# Designing a nanobody against a ribonuclease P protein

The target is the protein component of ribonuclease P from Alteromonadaceae, and the binder is a 126-residue nanobody. All structures and binding effects here are computed predictions, not experimental findings.

Target sequence: MKTFPFKRESRLLTPADFQSVFDARPKKFSCRYYTILAAKNSLAGARIGFTISKKKAKFATERNKVKRVVREYFRLNQHSLNNVDLVFIGKQGIANATNEQLRHELNYTWKKIQRQFKN

Starting design: AVQLQASGGGFVQPGGSLRLSCAASGFIVDIVLMGWFRQAPGKEREFVSAIHWGDGDTYYADSVKGRFTISRDNSKNTVYLQMNSLRAEDTATYYCAQNGFFGDDTYPKRSQYAVWGQGTQVTVSS

Predicted complex (target, then binder):
């Protein structure tokens, strides 16, 4: 019972979910491919939401590939983050990033987030 | 949390002009979209215009293109809607709103806006 409701809590899906991050004056973590906004939440774990505009990645297949890679990274590494909500924002050039380039940057970003939101 | 206050409504003759303002209190994140919607009595709230806070890109409903101009002043935390060549059909309560998620050109969708201001009445009549 406990695991079913909690899986839904790892996602930011609604405008209100995203607005809650913006209202919390989020910290910004950028690289050449993306920016991640991060803010403390009052929940039991981390959550992630995505925005990649057509201006940054023209084809839906490109946007979906990026979302899949980052979501899988989050799933595997979410427990290293405590009470933090993340908004992933694609930047110009993200469609050209390989899966390995994205994972490499995420390794650095996760360490910076951990340091910023260390309990 | 950000709070929005729309003002500048009033009575105007057909062909006239009005300028609406939407002042925001609180911090505005660069990636948000600020929009104007309107609602005539008995009708659903409809999209009018939007502007990206950070880069200034603008969006318009077909019914107002060429007549309305949206702009922003980041230093005053304010969005403006200049309405020219007003028609009776523009009569409505105008609402400003904030949407921080840009998924796939969703700027005209009311459900994508999470913060709403109080309305300001615009009446176009002789």
């Amino acid at each position: 019972m406990k695991t079913f409701p909690f899986k839904r809590e790892s996602r930011l899906l609604t405008p209100a979910d995203f607005q809650s991050v913006f209202d919390a004056r989020p910290k910004k973590f950028s690289c050449r491919y993306y920016t991640i906004l991060a803010a403390k939440n009052s929940l039991a774990g981390a959550r992630i939401g995505f925005t990649i505009s057509k201006k940054k990645a023209k084809f839906a297949t490109e946007r979906n590939k990026v979302k899949r890679v980052v979501r899988e990274y989050f799933r595997l590494n979410q427990h290293s983050l405590n009470n933090v909500d993340l908004v992933f924002i694609g930047k110009q050039g993200i469609a050209n990033a390989t899966n390995e380039q994205l994972r490499h940057e995420l390794n650095y970003t996760w360490k910076k987030i951990q340091r910023q939101f260390k309990n | 949390a950000v709070q929005l206050q729309a003002s500048g409504g009033g009575f105007v003759q057909p062909g006239g002009s009005l300028r609406l303002s939407c002042a925001a209190s609180g911090f505005i994140v660069d990636i948000v979209l600020m929009g104007w919607f309107r609602q005539a009595p008995g009708k659903e709230r409809e999209f009018v215009s939007a502007i990206h806070w950070g880069d200034g890109d603008t969006y318009y409903a077909d019914s107002v293109k060429g007549r309305f101009t949206i702009s922003r002043d980041n230093s005053k935390n304010t969005v403006y809607l200049q309405m020219n060549s007003l028609r009776a059909e523009d009569t409505a309560t105008y609402y400003c709103a904030q949407n921080g998620f840009f998924g796939d050109d969703t700027y005209p969708k009311r459900s994508q806006y999470a913060v709403w201001g109080q309305g300001t009445q615009v009446t176009v009549s002789s």

Residues are numbered sequentially along each chain, not by an antibody scheme. The starting nanobody sits largely against a target helix that carries Pro15, Phe18, Gln19 and Phe22. From CDR1, Val29, Ile31 and Val32 gather around Phe22, with Ile31 also reaching the target's Ile89. From CDR3, Phe101 rests on Phe18, Ala114 lies against Pro15 and Gln19, Val115 touches Gln19, and Gln98 hydrogen-bonds to it.

The rest of the interface is charged. The binder's Asp57, Asp104 and Asp105 form salt bridges with the target's Lys55, Arg63 and Lys54, respectively. This design is the first incumbent, the best so far, against which a replacement is judged.

1. A114Y is expected to weaken binding. The CDR3 alanine fits its methyl group against the target's Pro15 and Gln19, whereas the tyrosine variant cannot be placed reliably. A bulky ring probably lacks room so close to the helix. Ala114 stays.

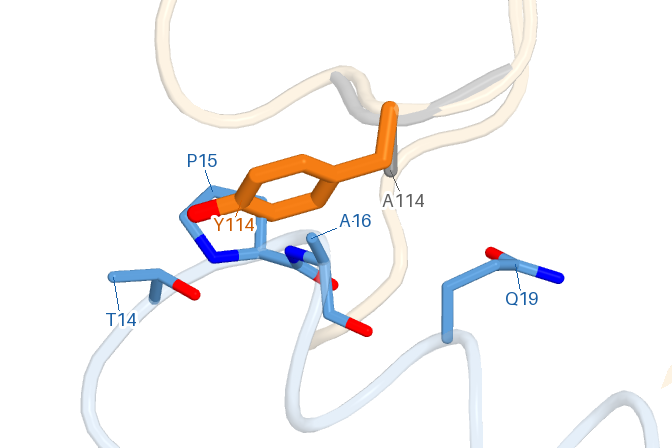
A114Y laid onto the earlier design's pose, with the old side chain gray, the new one orange, and target residues Thr14, Pro15, Ala16 and Gln19 blue. These views use one predicted model apiece and draw its polar contacts as dashes; a bond that most other predictions lack is treated as absent in the text.

2. My guess from the prediction is that D55E strengthens binding. This CDR2 aspartate has no lasting contact, but glutamate forms salt bridges with the target's Lys55 and Lys56. One extra methylene seems to bring the same charge within reach. Elsewhere, the backbone of binder Val2 gains a hydrogen bond to target Asp23, and binder Asp104 loses its bridge to Arg63. D55E is carried forward.

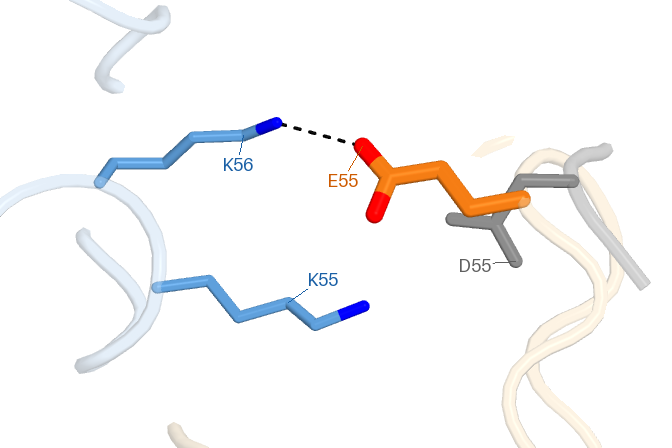
D55E with the target's Lys55 and Lys56.

3. The model estimates that A114W greatly diminishes binding. Alanine's fit against the target's Pro15 and Gln19 gives way to an uncertain pose. Tryptophan is even larger than tyrosine, so crowding is again the likely cause. The incumbent stands.

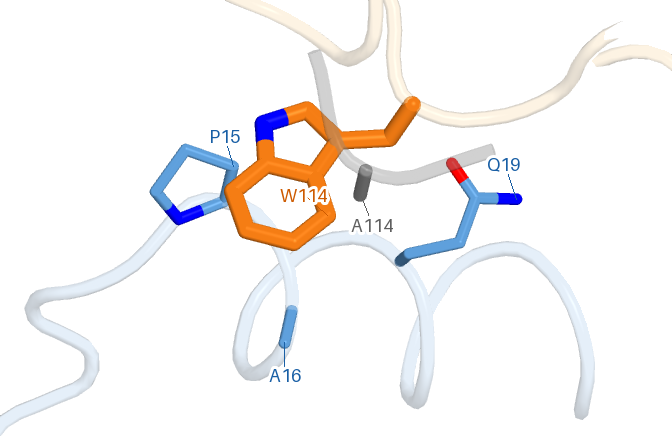
A114W beside the target's Pro15, Ala16 and Gln19.

4. V115Q is predicted to make a poorer interface than the incumbent's. Both side chains lie against the target's Gln19 from CDR3, but the bond between binder Val2 and target Asp23 disappears. Compact, nonpolar valine may seat this edge better than flexible, polar glutamine, and it is retained.

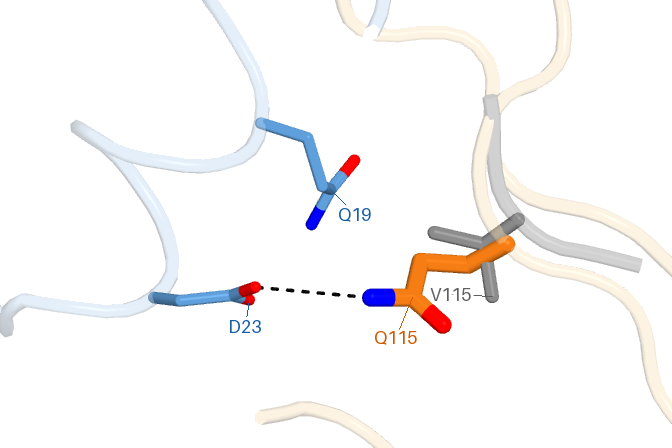
V115Q with the target's Gln19 and Asp23.

5. S111K comes out as affinity-neutral in the prediction. Serine and lysine alike only graze the target's Pro15 from this CDR3 position. The binder's Glu55 loses its bridge to target Lys55, with no evident net cost. The replacement is not adopted.

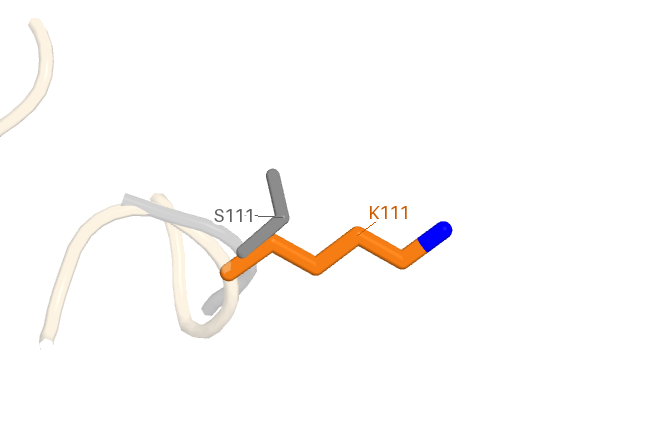
S111K, with no target residue close enough to draw.

6. S111L is expected to weaken binding. Serine makes only glancing contact with the target's Pro15, and the leucine variant has no dependable pose, so the contacts do not explain the loss. Size alone seems unlikely, since lysine is tolerated. Ser111 stays.

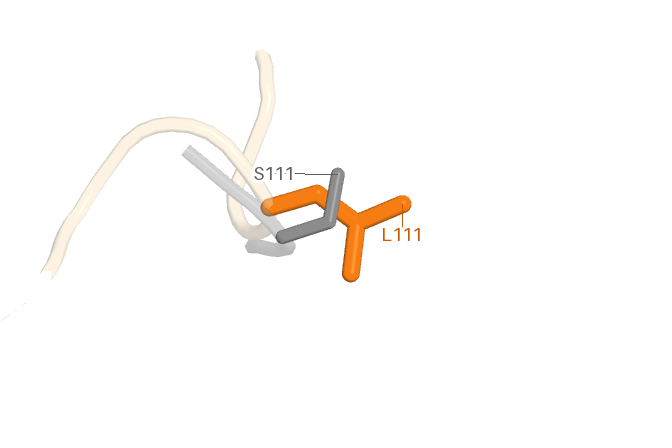
S111L, with no target residue within drawing range.

7. My guess from the model is that E55V weakens binding. Glutamate's bridges to the target's Lys55 and Lys56 vanish, and valine finds no stable partner. A short hydrocarbon has no charge to offer these lysines. Glu55 is kept.

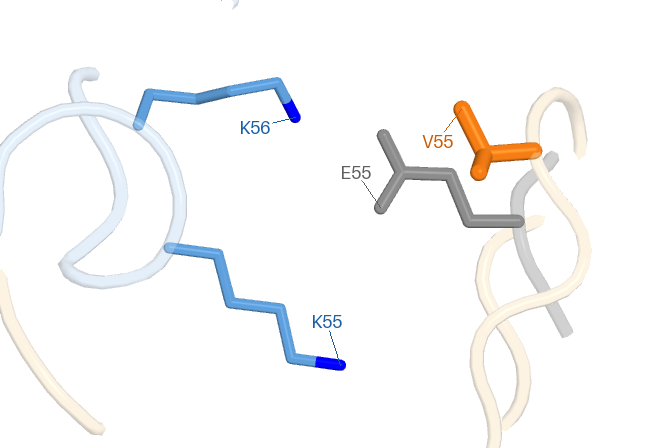
E55V with the target's Lys55 and Lys56.

8. The model estimates that V32L diminishes binding. Valine belongs to the CDR1 cluster around the target's Phe22, and with leucine the pose becomes uncertain. Both are hydrophobic, which suggests that length or branching matters here. The incumbent is unchanged.

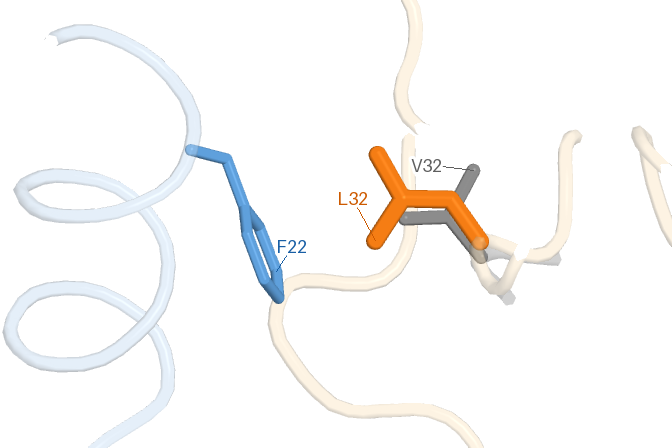
V32L beside the target's Phe22.

9. S111D gives a predicted interface about as good as the incumbent's. Like serine, aspartate scarcely reaches the target's Pro15. The binder's Asp104 gains a hydrogen bond to the backbone of target Lys54, without clear benefit, so serine remains.

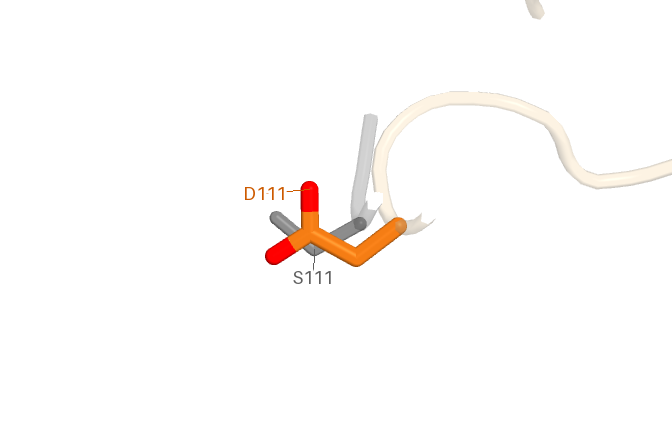
S111D, with no target residue near enough to show.

10. A114Y, now on the design carrying Glu55, comes out as strongly affinity-reducing in the prediction. Once more, alanine's contacts with the target's Pro15 and Gln19 give way to an unreliable pose. The added CDR2 salt bridges apparently cannot offset the bulk. Ala114 stays.

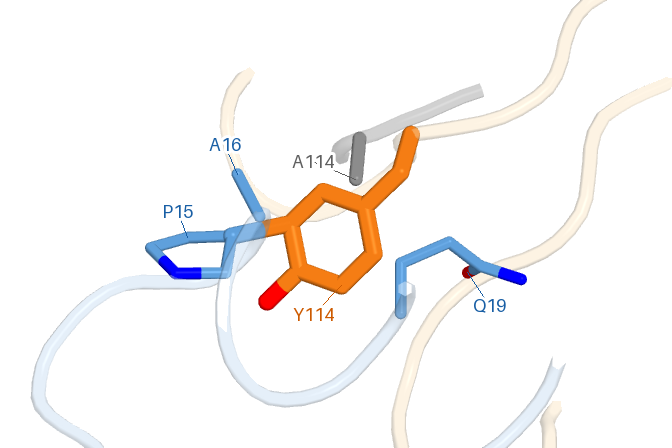
A114Y with the target's Pro15, Ala16 and Gln19.

11. G100P is expected to improve binding. The CDR3 glycine only brushes the target's Phe22, while proline nestles against Pro15, Phe18 and Phe22. Its ring plausibly fills a hydrophobic hollow on the helix, and its restricted backbone may also steady the loop. G100P joins D55E in the incumbent.

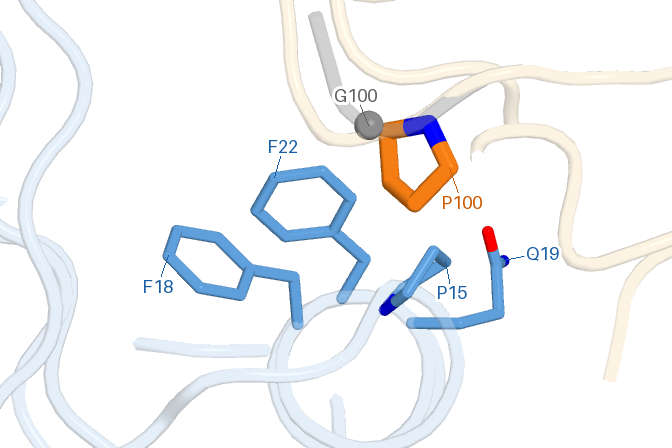
G100P with the target's Pro15, Phe18, Gln19 and Phe22.

12. My guess from the prediction is that F102G strengthens binding. Phenylalanine leans on the target's Ser53 and glycine holds no steady contact, so local packing does not explain the gain. However, binder Asp104 acquires a hydrogen bond to the backbone of target Lys55. Removing the ring may let CDR3 settle better along this polar loop. F102G is carried forward.

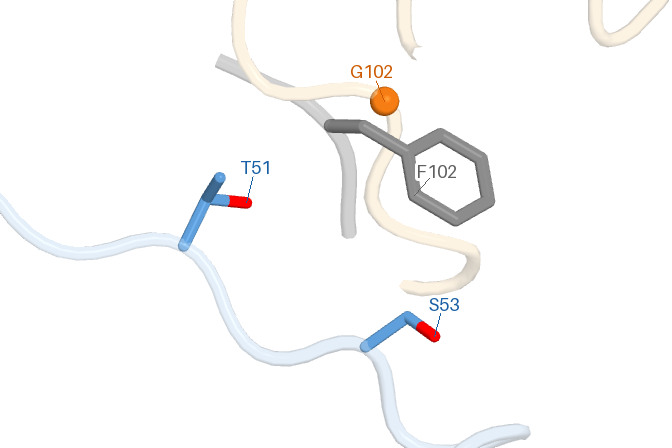
F102G with the target's Thr51 and Ser53.

13. The model estimates that V115H sharply diminishes binding. Histidine keeps valine's contact with target Gln19 and adds hydrogen bonds to Gln19 and Asp23. The binder's Gln98 and Pro100 also come to rest against Gln19, while Ala114 loses touch with it. Perhaps the shifted fit and the cost of taking polar groups out of water outweigh the new bonds. Val115 is retained.

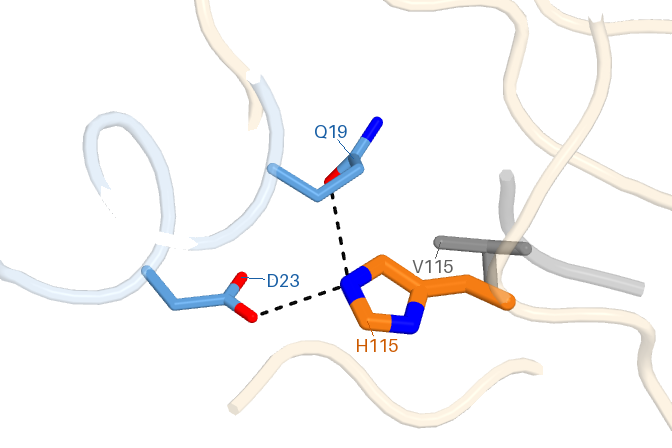
V115H beside the target's Gln19 and Asp23.

14. S111E is predicted to roughly match the incumbent. Glutamate, like serine, only skims the target's Pro15. Either charge is tolerated here, as might be expected at the rim of an interface. Nothing is carried forward.

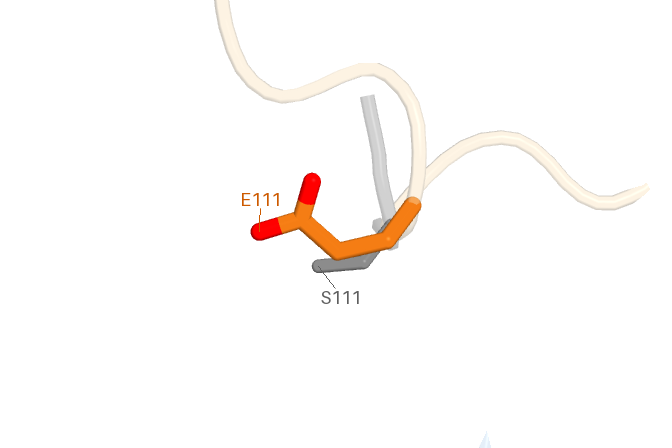
S111E, with no target residue close enough to appear.

15. P100L comes out as strongly affinity-reducing in the model. Proline contacts the target's Pro15, Phe18 and Phe22, but the leucine variant yields no trustworthy pose. Hydrophobicity alone seems insufficient, and proline's compact shape or rigidity probably matters. Pro100 stays.

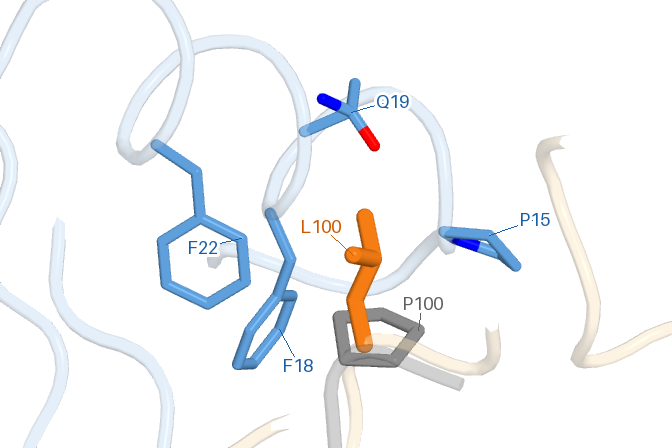
P100L with the target's Pro15, Phe18, Gln19 and Phe22.

16. F101H is expected to weaken binding. In the incumbent, phenylalanine covers the target's Thr14, Pro15 and Phe18, and its backbone hydrogen-bonds to Thr51. Histidine keeps that bond and the Phe18 contact, touches Thr51 and bonds to the backbone of target Phe50, but leaves Thr14 and Pro15. The larger nonpolar ring seems to suit this surface better, and it is kept.

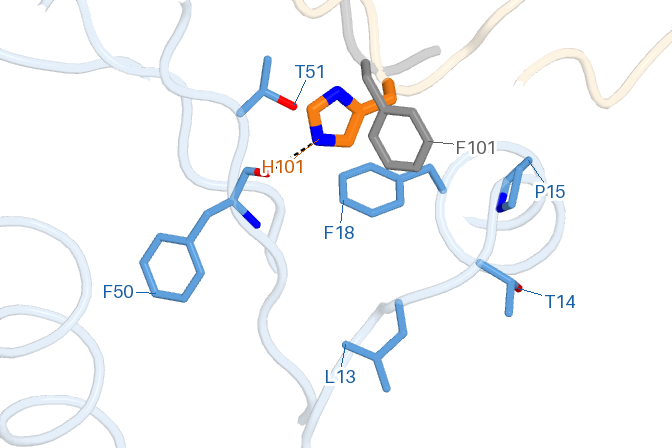
F101H among the target's Leu13, Thr14, Pro15, Phe18, Phe50 and Thr51.

17. My guess from the model is that E55S weakens binding. Serine gives up the bridges to the target's Lys55 and Lys56 and makes no lasting contact of its own. Together with aspartate and valine, it suggests that this position needs both negative charge and reach. Glu55 remains.

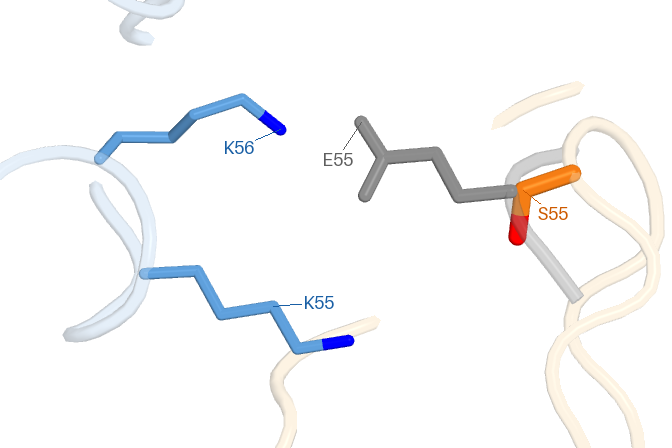
E55S with the target's Lys55 and Lys56.

18. The model estimates that A114M diminishes binding. Methionine keeps alanine's contacts with the target's Pro15 and Gln19 and adds Ala16. Some packing is gained elsewhere, but hydrogen bonds from binder Phe101 to target Thr51 and from binder Asp104 to target Lys55 are lost. The longer side chain may fit only by displacing other parts of CDR3. Ala114 stays.

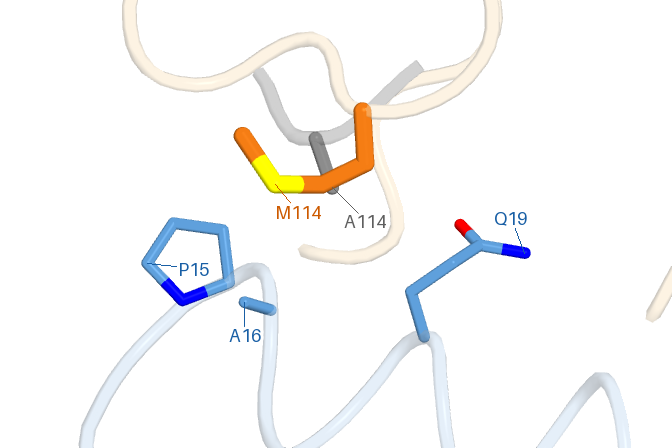
A114M beside the target's Pro15, Ala16 and Gln19.

The best design in the series is D55E/G100P/F102G. It is predicted to bind far better than the start, and its interface is modelled with confidence.

Final design: AVQLQASGGGFVQPGGSLRLSCAASGFIVDIVLMGWFRQAPGKEREFVSAIHWGEGDTYYADSVKGRFTISRDNSKNTVYLQMNSLRAEDTATYYCAQNPFGGDDTYPKRSQYAVWGQGTQVTVSS

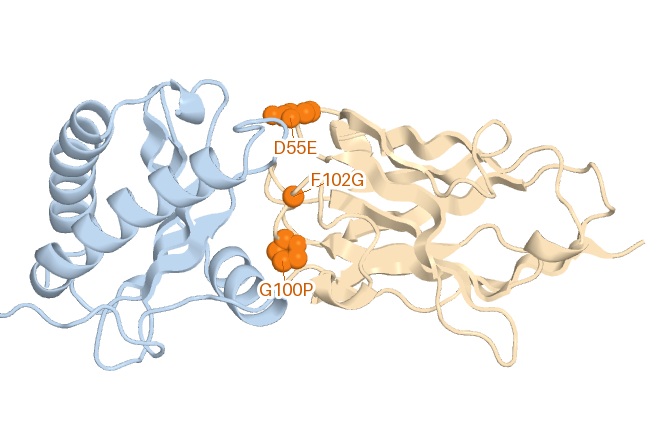
The whole final complex, with the target pale blue, the binder pale orange, and side chains that differ from the start as orange spheres.

Against the target's helix, the predictions favor closely fitted nonpolar side chains: proline at binder position 100, phenylalanine at 101, alanine at 114, and valine at 32 and 115. The binder's Val29, Ile31 and Gln98 complete this patch, though no round varies them.

At the target's Lys54 to Lys56 loop, they favor acids that can reach, notably binder Glu55, alongside the unchanged Asp57, Asp104 and Asp105. Glycine is preferred to phenylalanine at binder position 102, while 111 accepts serine or either charge.

On the binder, the predictions argue against extra bulk at 114, leucine at 32, 100 or 111, and short or uncharged residues at 55. They also disfavor the polar replacements tried at 101 and 115, even when these add hydrogen bonds.